A binder to this site on a Klebsiella efflux RND transporter permease subunit had to satisfy several kinds of chemistry at once: a strand offering backbone hydrogen bonds, a largely hydrophobic helix face, and positive charges bordering both.

Target sequence: PNIAQTQVKLIPKAPGMTPEEVESRVITPIEQEMLGIPNQAILRSAAKYAIADITIDFTDGTDIYWARQQVAERLSGVMGDLP

Starting nanobody: EVQLQESGGGLVQAGGSLRLSCAASGRTFSIYTMGWFRQAPGKEREFVAEINRSDGSTYYADSVKGRFTISRDNAKNTVYLQMNSLKPEDTAVYYCAAAEDENSAYLYWGQGTQVTVSS

The predicted pose of the binder on its target:
């Protein structure tokens, strides 16, 4: 089916960081903030050299405007603390 | 808010080239970092390329570096993905995406355009 899941992709850049550093210094703080968002079905992440890939899938029926606002609010609160 | 529509997908032989376009409407295009993702059947949507809203710097997934080029034309509210030296592994639905800030938090998605690379 062509019905798209409400999904948010976070692609933070971490120049010069190893995957271990990306995991501990970028992914972990962001995931901690995202865990508080209600209606998330899946929170996944992958650490790569100099980049993170974080996926948030929301439960079926989640309003996309609301989901986008929740992610934006939480992200703005954590980005100042990241390298 | 921004609405995104991809175009330019199709069937191409390995070694060939395609240029994808993504037209944006709604909000001022220049405030967005723009990116391309792709998703093959049964796989997760994967990052391909992005172009930064502020300085136009680009970043590419290792699997496409040197073969794909992202560019943008703010006057036309359009982002492009030039795909050269295509391989069957590049077969996927390609999605245009927009992020509101420098942190590449992609919140806005297009409907996708199919790219099929035959051997």
């Amino acid at each position: 089916p062509n019905i798209a899941q409400t999904q948010v992709k976070l692609i933070p850049k971490a120049p010069g960081m190893t995957p271990e550093e990306v995991e501990s210094r970028v992914i972990t703080p962001i995931e901690q903030e995202m865990l508080g968002i209600p209606n998330q079905a899946i929170l996944r992440s992958a650490a790569k050299y100099a980049i993170a890939d974080i996926t948030i899938d929301f439960t079926d029926g989640t309003d996309i405007y609301w989901a986008r606002q929740q992610v934006a609010e939480r992200l703005s609160g954590v980005m100042g603390d990241l390298p | 808010e921004v609405q995104l529509q991809e175009s330019g997908g199709g069937l191409v032989q390995a070694g060939g080239s395609l240029r994808l376009s993504c037209a944006a409407s709604g909000r001022t295009f220049s405030i967005y970092t723009m990116g391309w993702f792709r998703q093959a059947p049964g796989k997760e949507r994967e990052f391909v390329a992005e172009i930064n809203r502020s300085d136009g710097s680009t970043y590419y997934a290792d699997s496409v570096k040197g073969r794909f080029t992202i560019s943008r034309d703010n006057a036309k509210n359009t982002v492009y993905l030039q795909m050269n030296s295509l391989k069957p592994e590049d077969t996927a639905v390609y999605y245009c995406a927009a992020a509101e800030d420098e942190n590449s938090a992609y919140l806005y998605w297009g409907q996708g355009t199919q790219v099929t690379v035959s051997s």

Nothing was measured in the laboratory; all structures and outcomes were computed. Numbering is sequential along each chain, and residues belong to the nanobody unless marked as the target's.

Initially, CDR3 paired with the target strand at K9 and I11 and reached across to the helix. Framework residues F37 and F47 covered target I11, while CDR2 met target K13.

## Variant 1: D101Y/Y106S

In CDR3, D101 grazed target L75, while Y106 paired with the backbone of target K9 and lay against target K9 and I11. The double substitution was predicted to be severely damaging. No reliable pose emerged. Losing the aromatic ring may have been responsible, but the two effects were not separated.

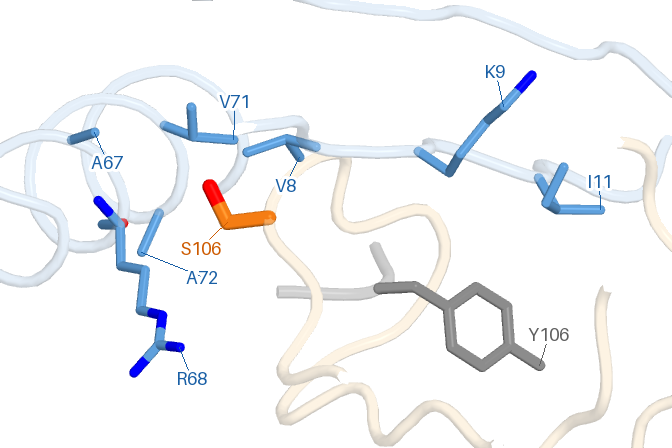
Y106S, overlaid on the earlier pose near target K9 and I11, with the old side chain gray, the new one orange and target residues blue. Each close-up shows one of several predicted models, with close polar atoms joined by dashes; the text follows the consensus of the predictions, so the two can differ.

## Variant 2: N103T

N103 in CDR3 rested against target M79. Threonine was predicted to be tolerated, without gain, and was not kept. It only brushed target L75, and L107 lost contact with target V71, suggesting that the asparagine's packing mattered little.

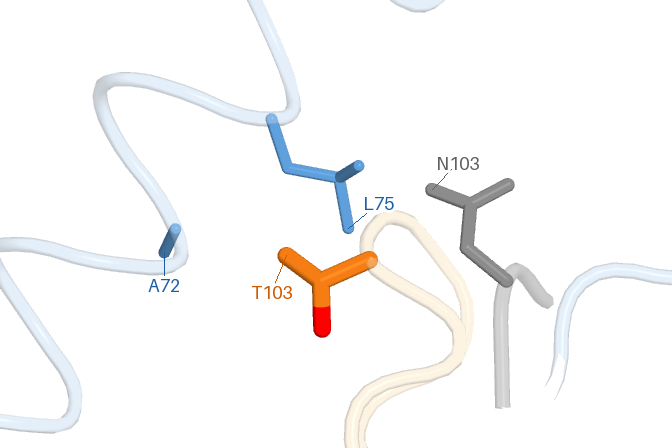
N103T near target A72 and L75, with the old binder overlaid on the new pose.

## Variant 3: A105I/L107D

In CDR3, A105 lightly touched target K9, L10 and L75. L107 contacted target V8, R68 and V71, and its backbone hydrogen-bonded to that arginine. The pair came out behind the starting design in the prediction. It could not be placed confidently, possibly because aspartate brought charge into a hydrophobic contact, although the bulkier isoleucine may have contributed.

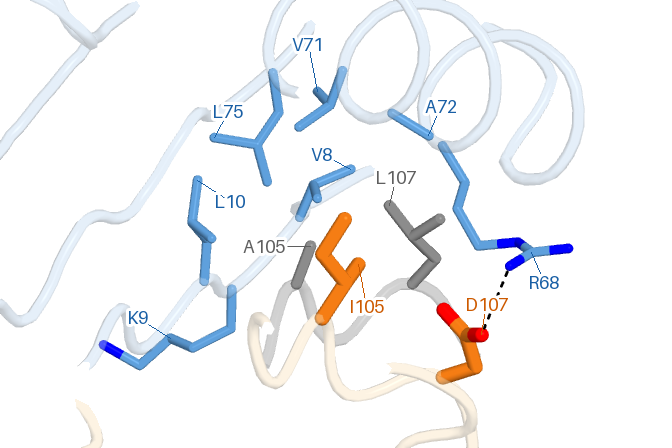
A105I/L107D beside target V8, L10, R68, V71 and L75.

## Variant 4: S104D/A105K

S104 in CDR3 lay against target I11, paired with its backbone and hydrogen-bonded to target K13, whereas A105 made only glancing contacts. Predicted affinity was far lower than at the start. No dependable pose was found. Lysine may have suited the nearby target leucines poorly, or aspartate may have disturbed the strand pairing.

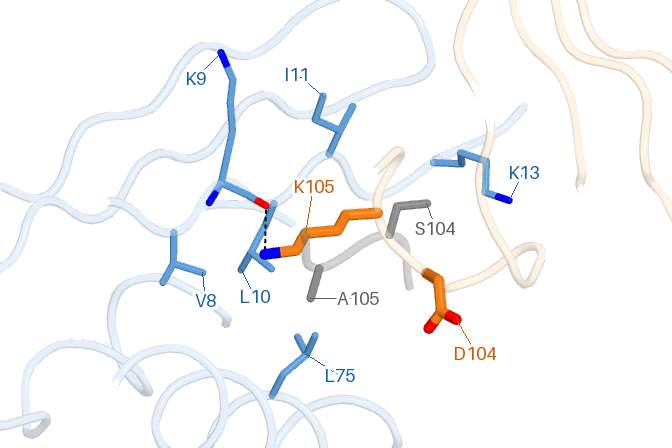
S104D/A105K near target L10, I11, K13 and L75.

## Variant 5: Y59V/N103F

Y59 in CDR2 leaned on target K13, and N103 on target M79. The prediction was essentially unchanged, so the starting design stayed. In a shifted pose, V59 still touched target K13, while F103 paired with the backbone of target I11 and contacted target L75, M79 and L82. E100 gained a salt bridge to target R68, and L107 left target V71. The added contacts brought no evident net benefit.

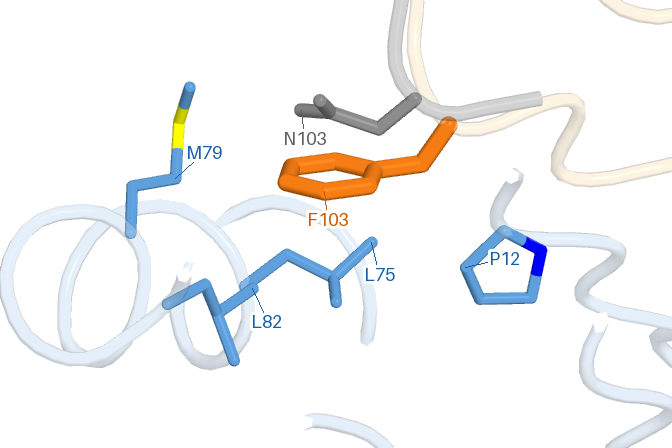
N103F among target P12, L75, M79 and L82.

## Variant 6: S104R

This substitution replaced only the serine that engaged target I11 and K13. It was predicted to stabilize the complex and gave the best design so far. R104 paired with the backbone of target K13, lay along target M79 and hydrogen-bonded to the backbones of target M79 and P83. Elsewhere, E1 met target R68 and N103 met target L75. Arginine's length probably let one residue link strand and helix.

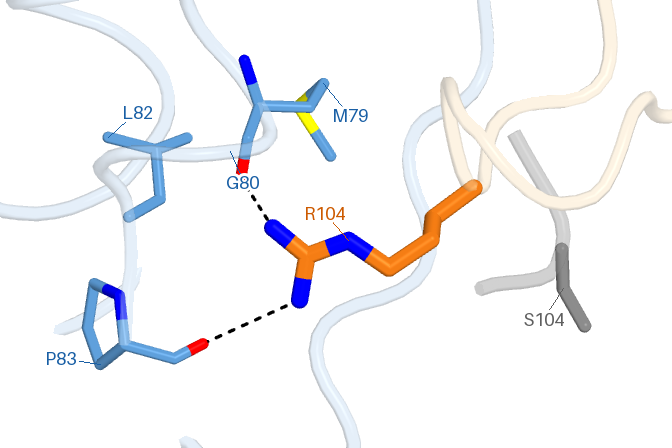
S104R near target M79, L82 and P83, with the old binder overlaid on the new pose.

## Variant 7: L107Q

L107 now sat among target L10, R68, V71 and A72. Glutamine was predicted to destabilize the complex greatly and was discarded. The variant had no reliable pose. Because the two side chains are similar in size, the likely problem was a polar amide in a mostly nonpolar pocket.

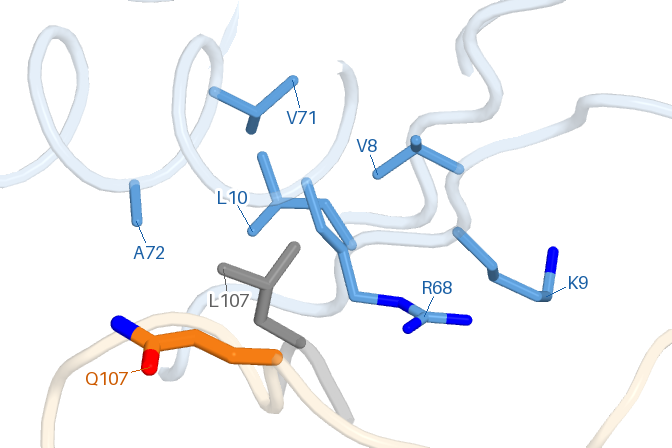
L107Q, overlaid on the earlier pose beside target L10, R68, V71 and A72.

## Variant 8: D101Y

In the best design so far, D101 had no persistent target contact. Tyrosine came out ahead in the prediction and was kept. It covered target L75, S76 and M79 and hydrogen-bonded to the backbone of target A72, probably exploiting helix surface that aspartate left unused. This cast suspicion on Y106S in variant 1, although that variant also lacked R104.

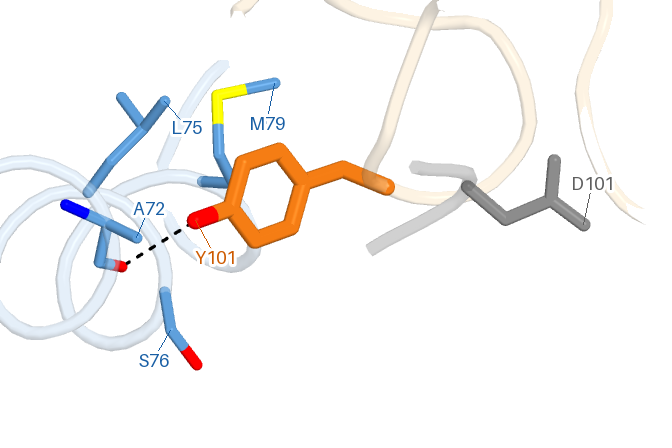
D101Y against target A72, L75, S76 and M79.

## Variant 9: N103E

By this stage, N103 hydrogen-bonded to target K13 through both backbone and side chain. Predicted affinity was about the same with glutamate, so asparagine stayed. Only the backbone bond remained, and the new charge formed no salt bridge with the lysine.

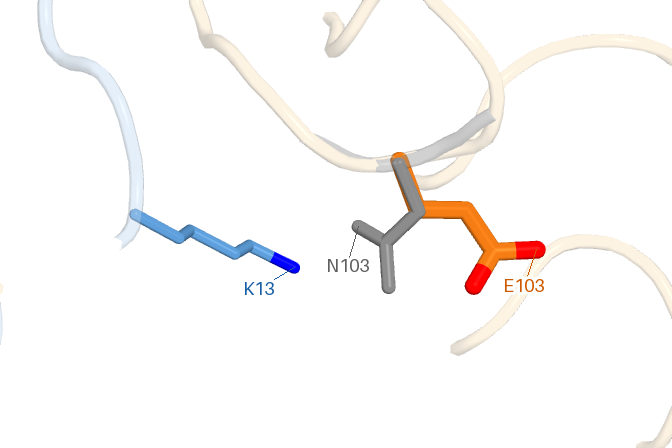
N103E beside target K13.

## Variant 10: N103D

Aspartate next replaced the same asparagine, with its bonds to target K13. It came out level in the prediction and was not adopted. Again the backbone bond alone survived, implying that the side-chain bond contributed little.

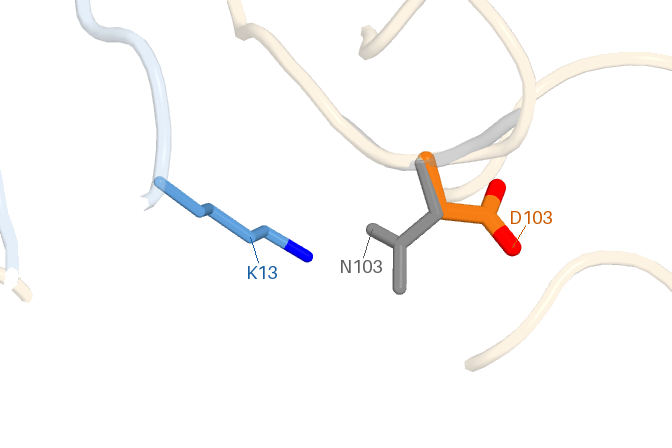
N103D beside target K13.

## Variant 11: A99S/A105V

A99 in CDR3 made no lasting target contact, and A105 touched target P12. Together the substitutions were predicted to be advantageous, and both were carried forward. S99 stayed off the target, while V105 contacted target L10, P12, L75 and M79; R104 lost its hydrogen bond to target M79. Valine plausibly filled a hydrophobic gap between strand and helix, but an indirect contribution from serine could not be excluded.

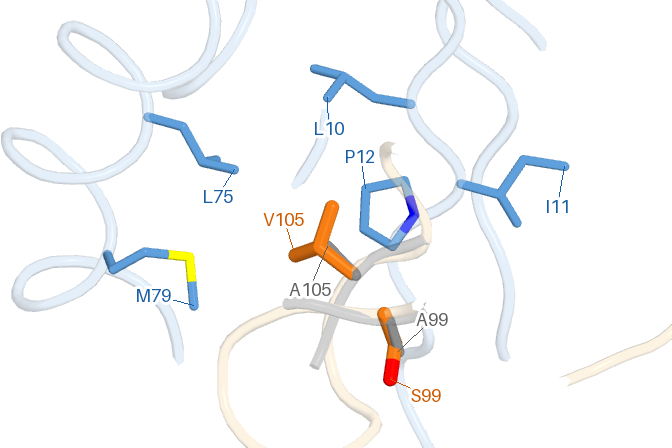
A99S/A105V with target L10, P12, L75 and M79.

## Variant 12: Y101M/Y106V

Y101 covered target L75, S76 and M79, and Y106 paired with the backbone of target I11. This variant fell far behind the best design so far in the prediction. Yet both new residues preserved those contacts and added packing, M101 on target A72 and V106 on target I11. Despite further gains elsewhere, V105 lost target M79, and L107 lost target L10 and R68. Loosening of this central packing may explain the result, which could not be assigned to either substitution.

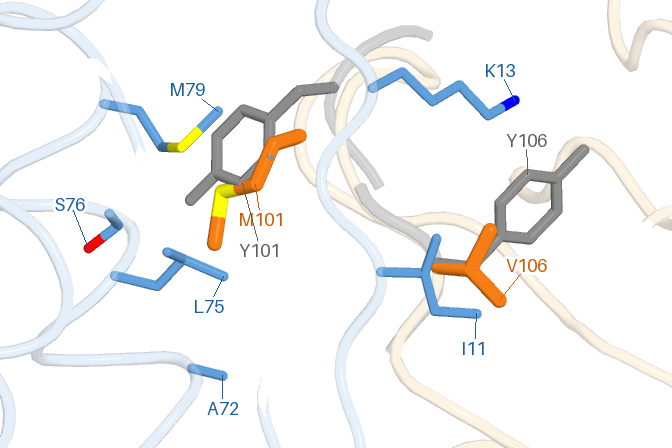
Y101M/Y106V near target I11, A72, L75, S76 and M79.

## Variant 13: E50D

E50 in CDR2 formed a salt bridge with target K13. Predicted affinity was higher with aspartate, which was retained. The bridge persisted, F47 gained contact with target K13, and L107 with target V71. The shorter acid may have allowed a closer fit. However, framework E44 lost a salt bridge to target K48 and approached the like-charged target D53, so the contacts explained the gain only partly.

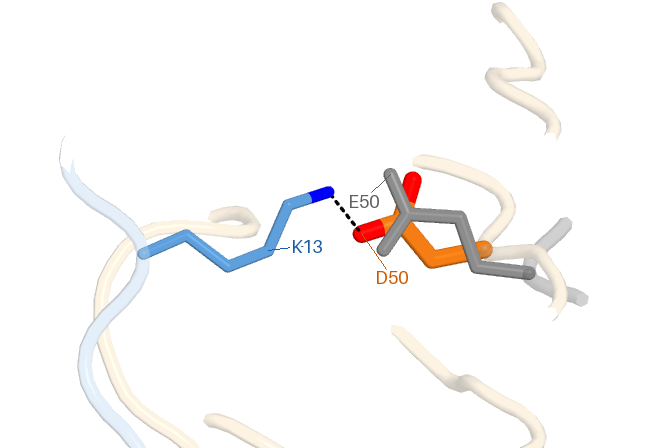
E50D beside target K13.

## Variant 14: L107P

L107 occupied the pocket formed by target L10, R68, V71 and A72. Proline was predicted to be highly damaging, and leucine stayed. No trustworthy pose resulted. Proline probably both underfilled the pocket and constrained the backbone next to the strand-pairing Y106.

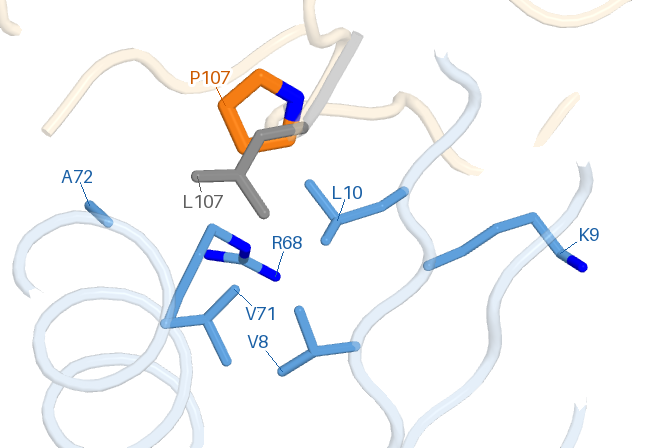
L107P, overlaid on the earlier pose near target L10, R68, V71 and A72.

## Variant 15: Y101L/Y106V

Y101 still lay over target L75, S76 and M79, with Y106 bonded to the backbone of target I11. Predicted affinity dropped sharply, and the pair was rejected. The complex could not be modelled with confidence. As in variant 12, aliphatic residues seemed unable to replace both tyrosines, though the shared Y106V alone might account for both results.

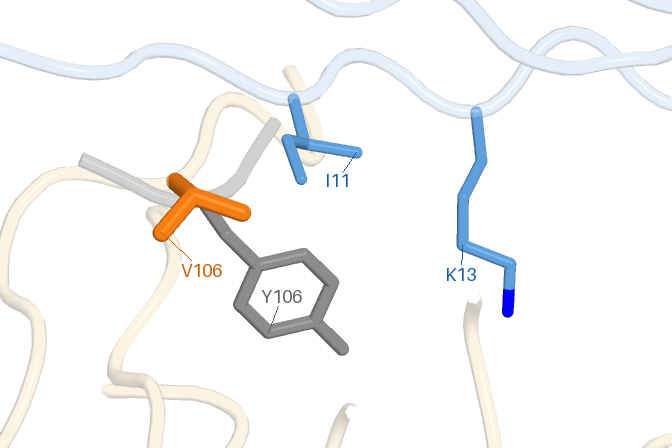
Y106V, overlaid on the earlier pose beside target I11 and K13.

## Variant 16: N103S

N103 now only skimmed target K13. Serine was predicted to be neutral and was not kept. Its contact was equally faint, consistent with a peripheral position. R104 regained its hydrogen bond to target M79, while framework W109 lost its packing against target K9.

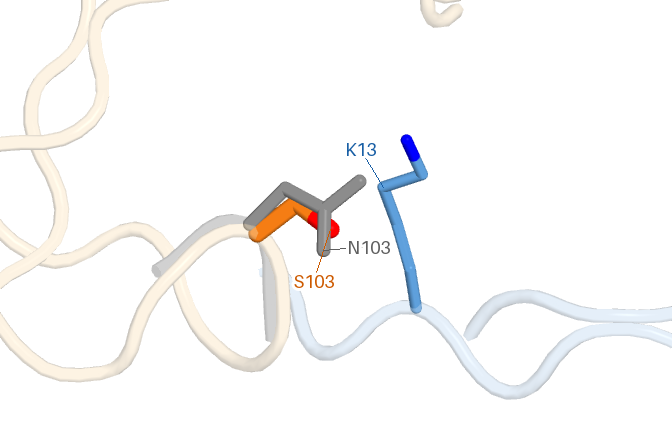
N103S beside target K13.

## The final design and the target's preferences

The best design overall carried E50D/A99S/D101Y/S104R/A105V. It came out far ahead of the start in the prediction, with a confidently modelled interface.

Final sequence: EVQLQESGGGLVQAGGSLRLSCAASGRTFSIYTMGWFRQAPGKEREFVADINRSDGSTYYADSVKGRFTISRDNAKNTVYLQMNSLKPEDTAVYYCAASEYENRVYLYWGQGTQVTVSS

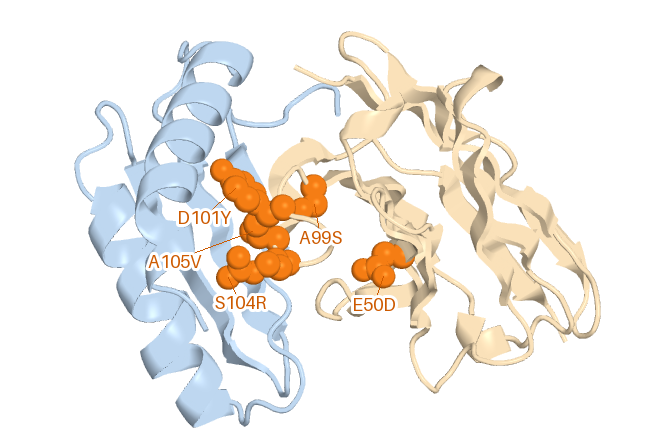
The final complex, with the target pale blue, the binder pale orange and side chains that differ from the start as orange spheres.

The predictions favored a CDR3 that paired with the target strand, through the backbones of R104 and Y106, while covering the helix. They preferred tyrosine at 101 over target L75, S76 and M79, a long hydrogen-bond donor at 104 reaching target P83, and leucine at 107 among target L10, R68, V71 and A72. A compact hydrophobic valine at 105 was favored in combination with S99. Outside the loop, a short acid at 50 suited target K13, while framework F37, R45 and W109 covered target I11.

Position 103 accepted varied side chains without benefit. The predictions argued against polar residues or proline at 107, and against S104D/A105K. They also favored keeping tyrosine at 106, although it was only ever replaced alongside a substitution at 101.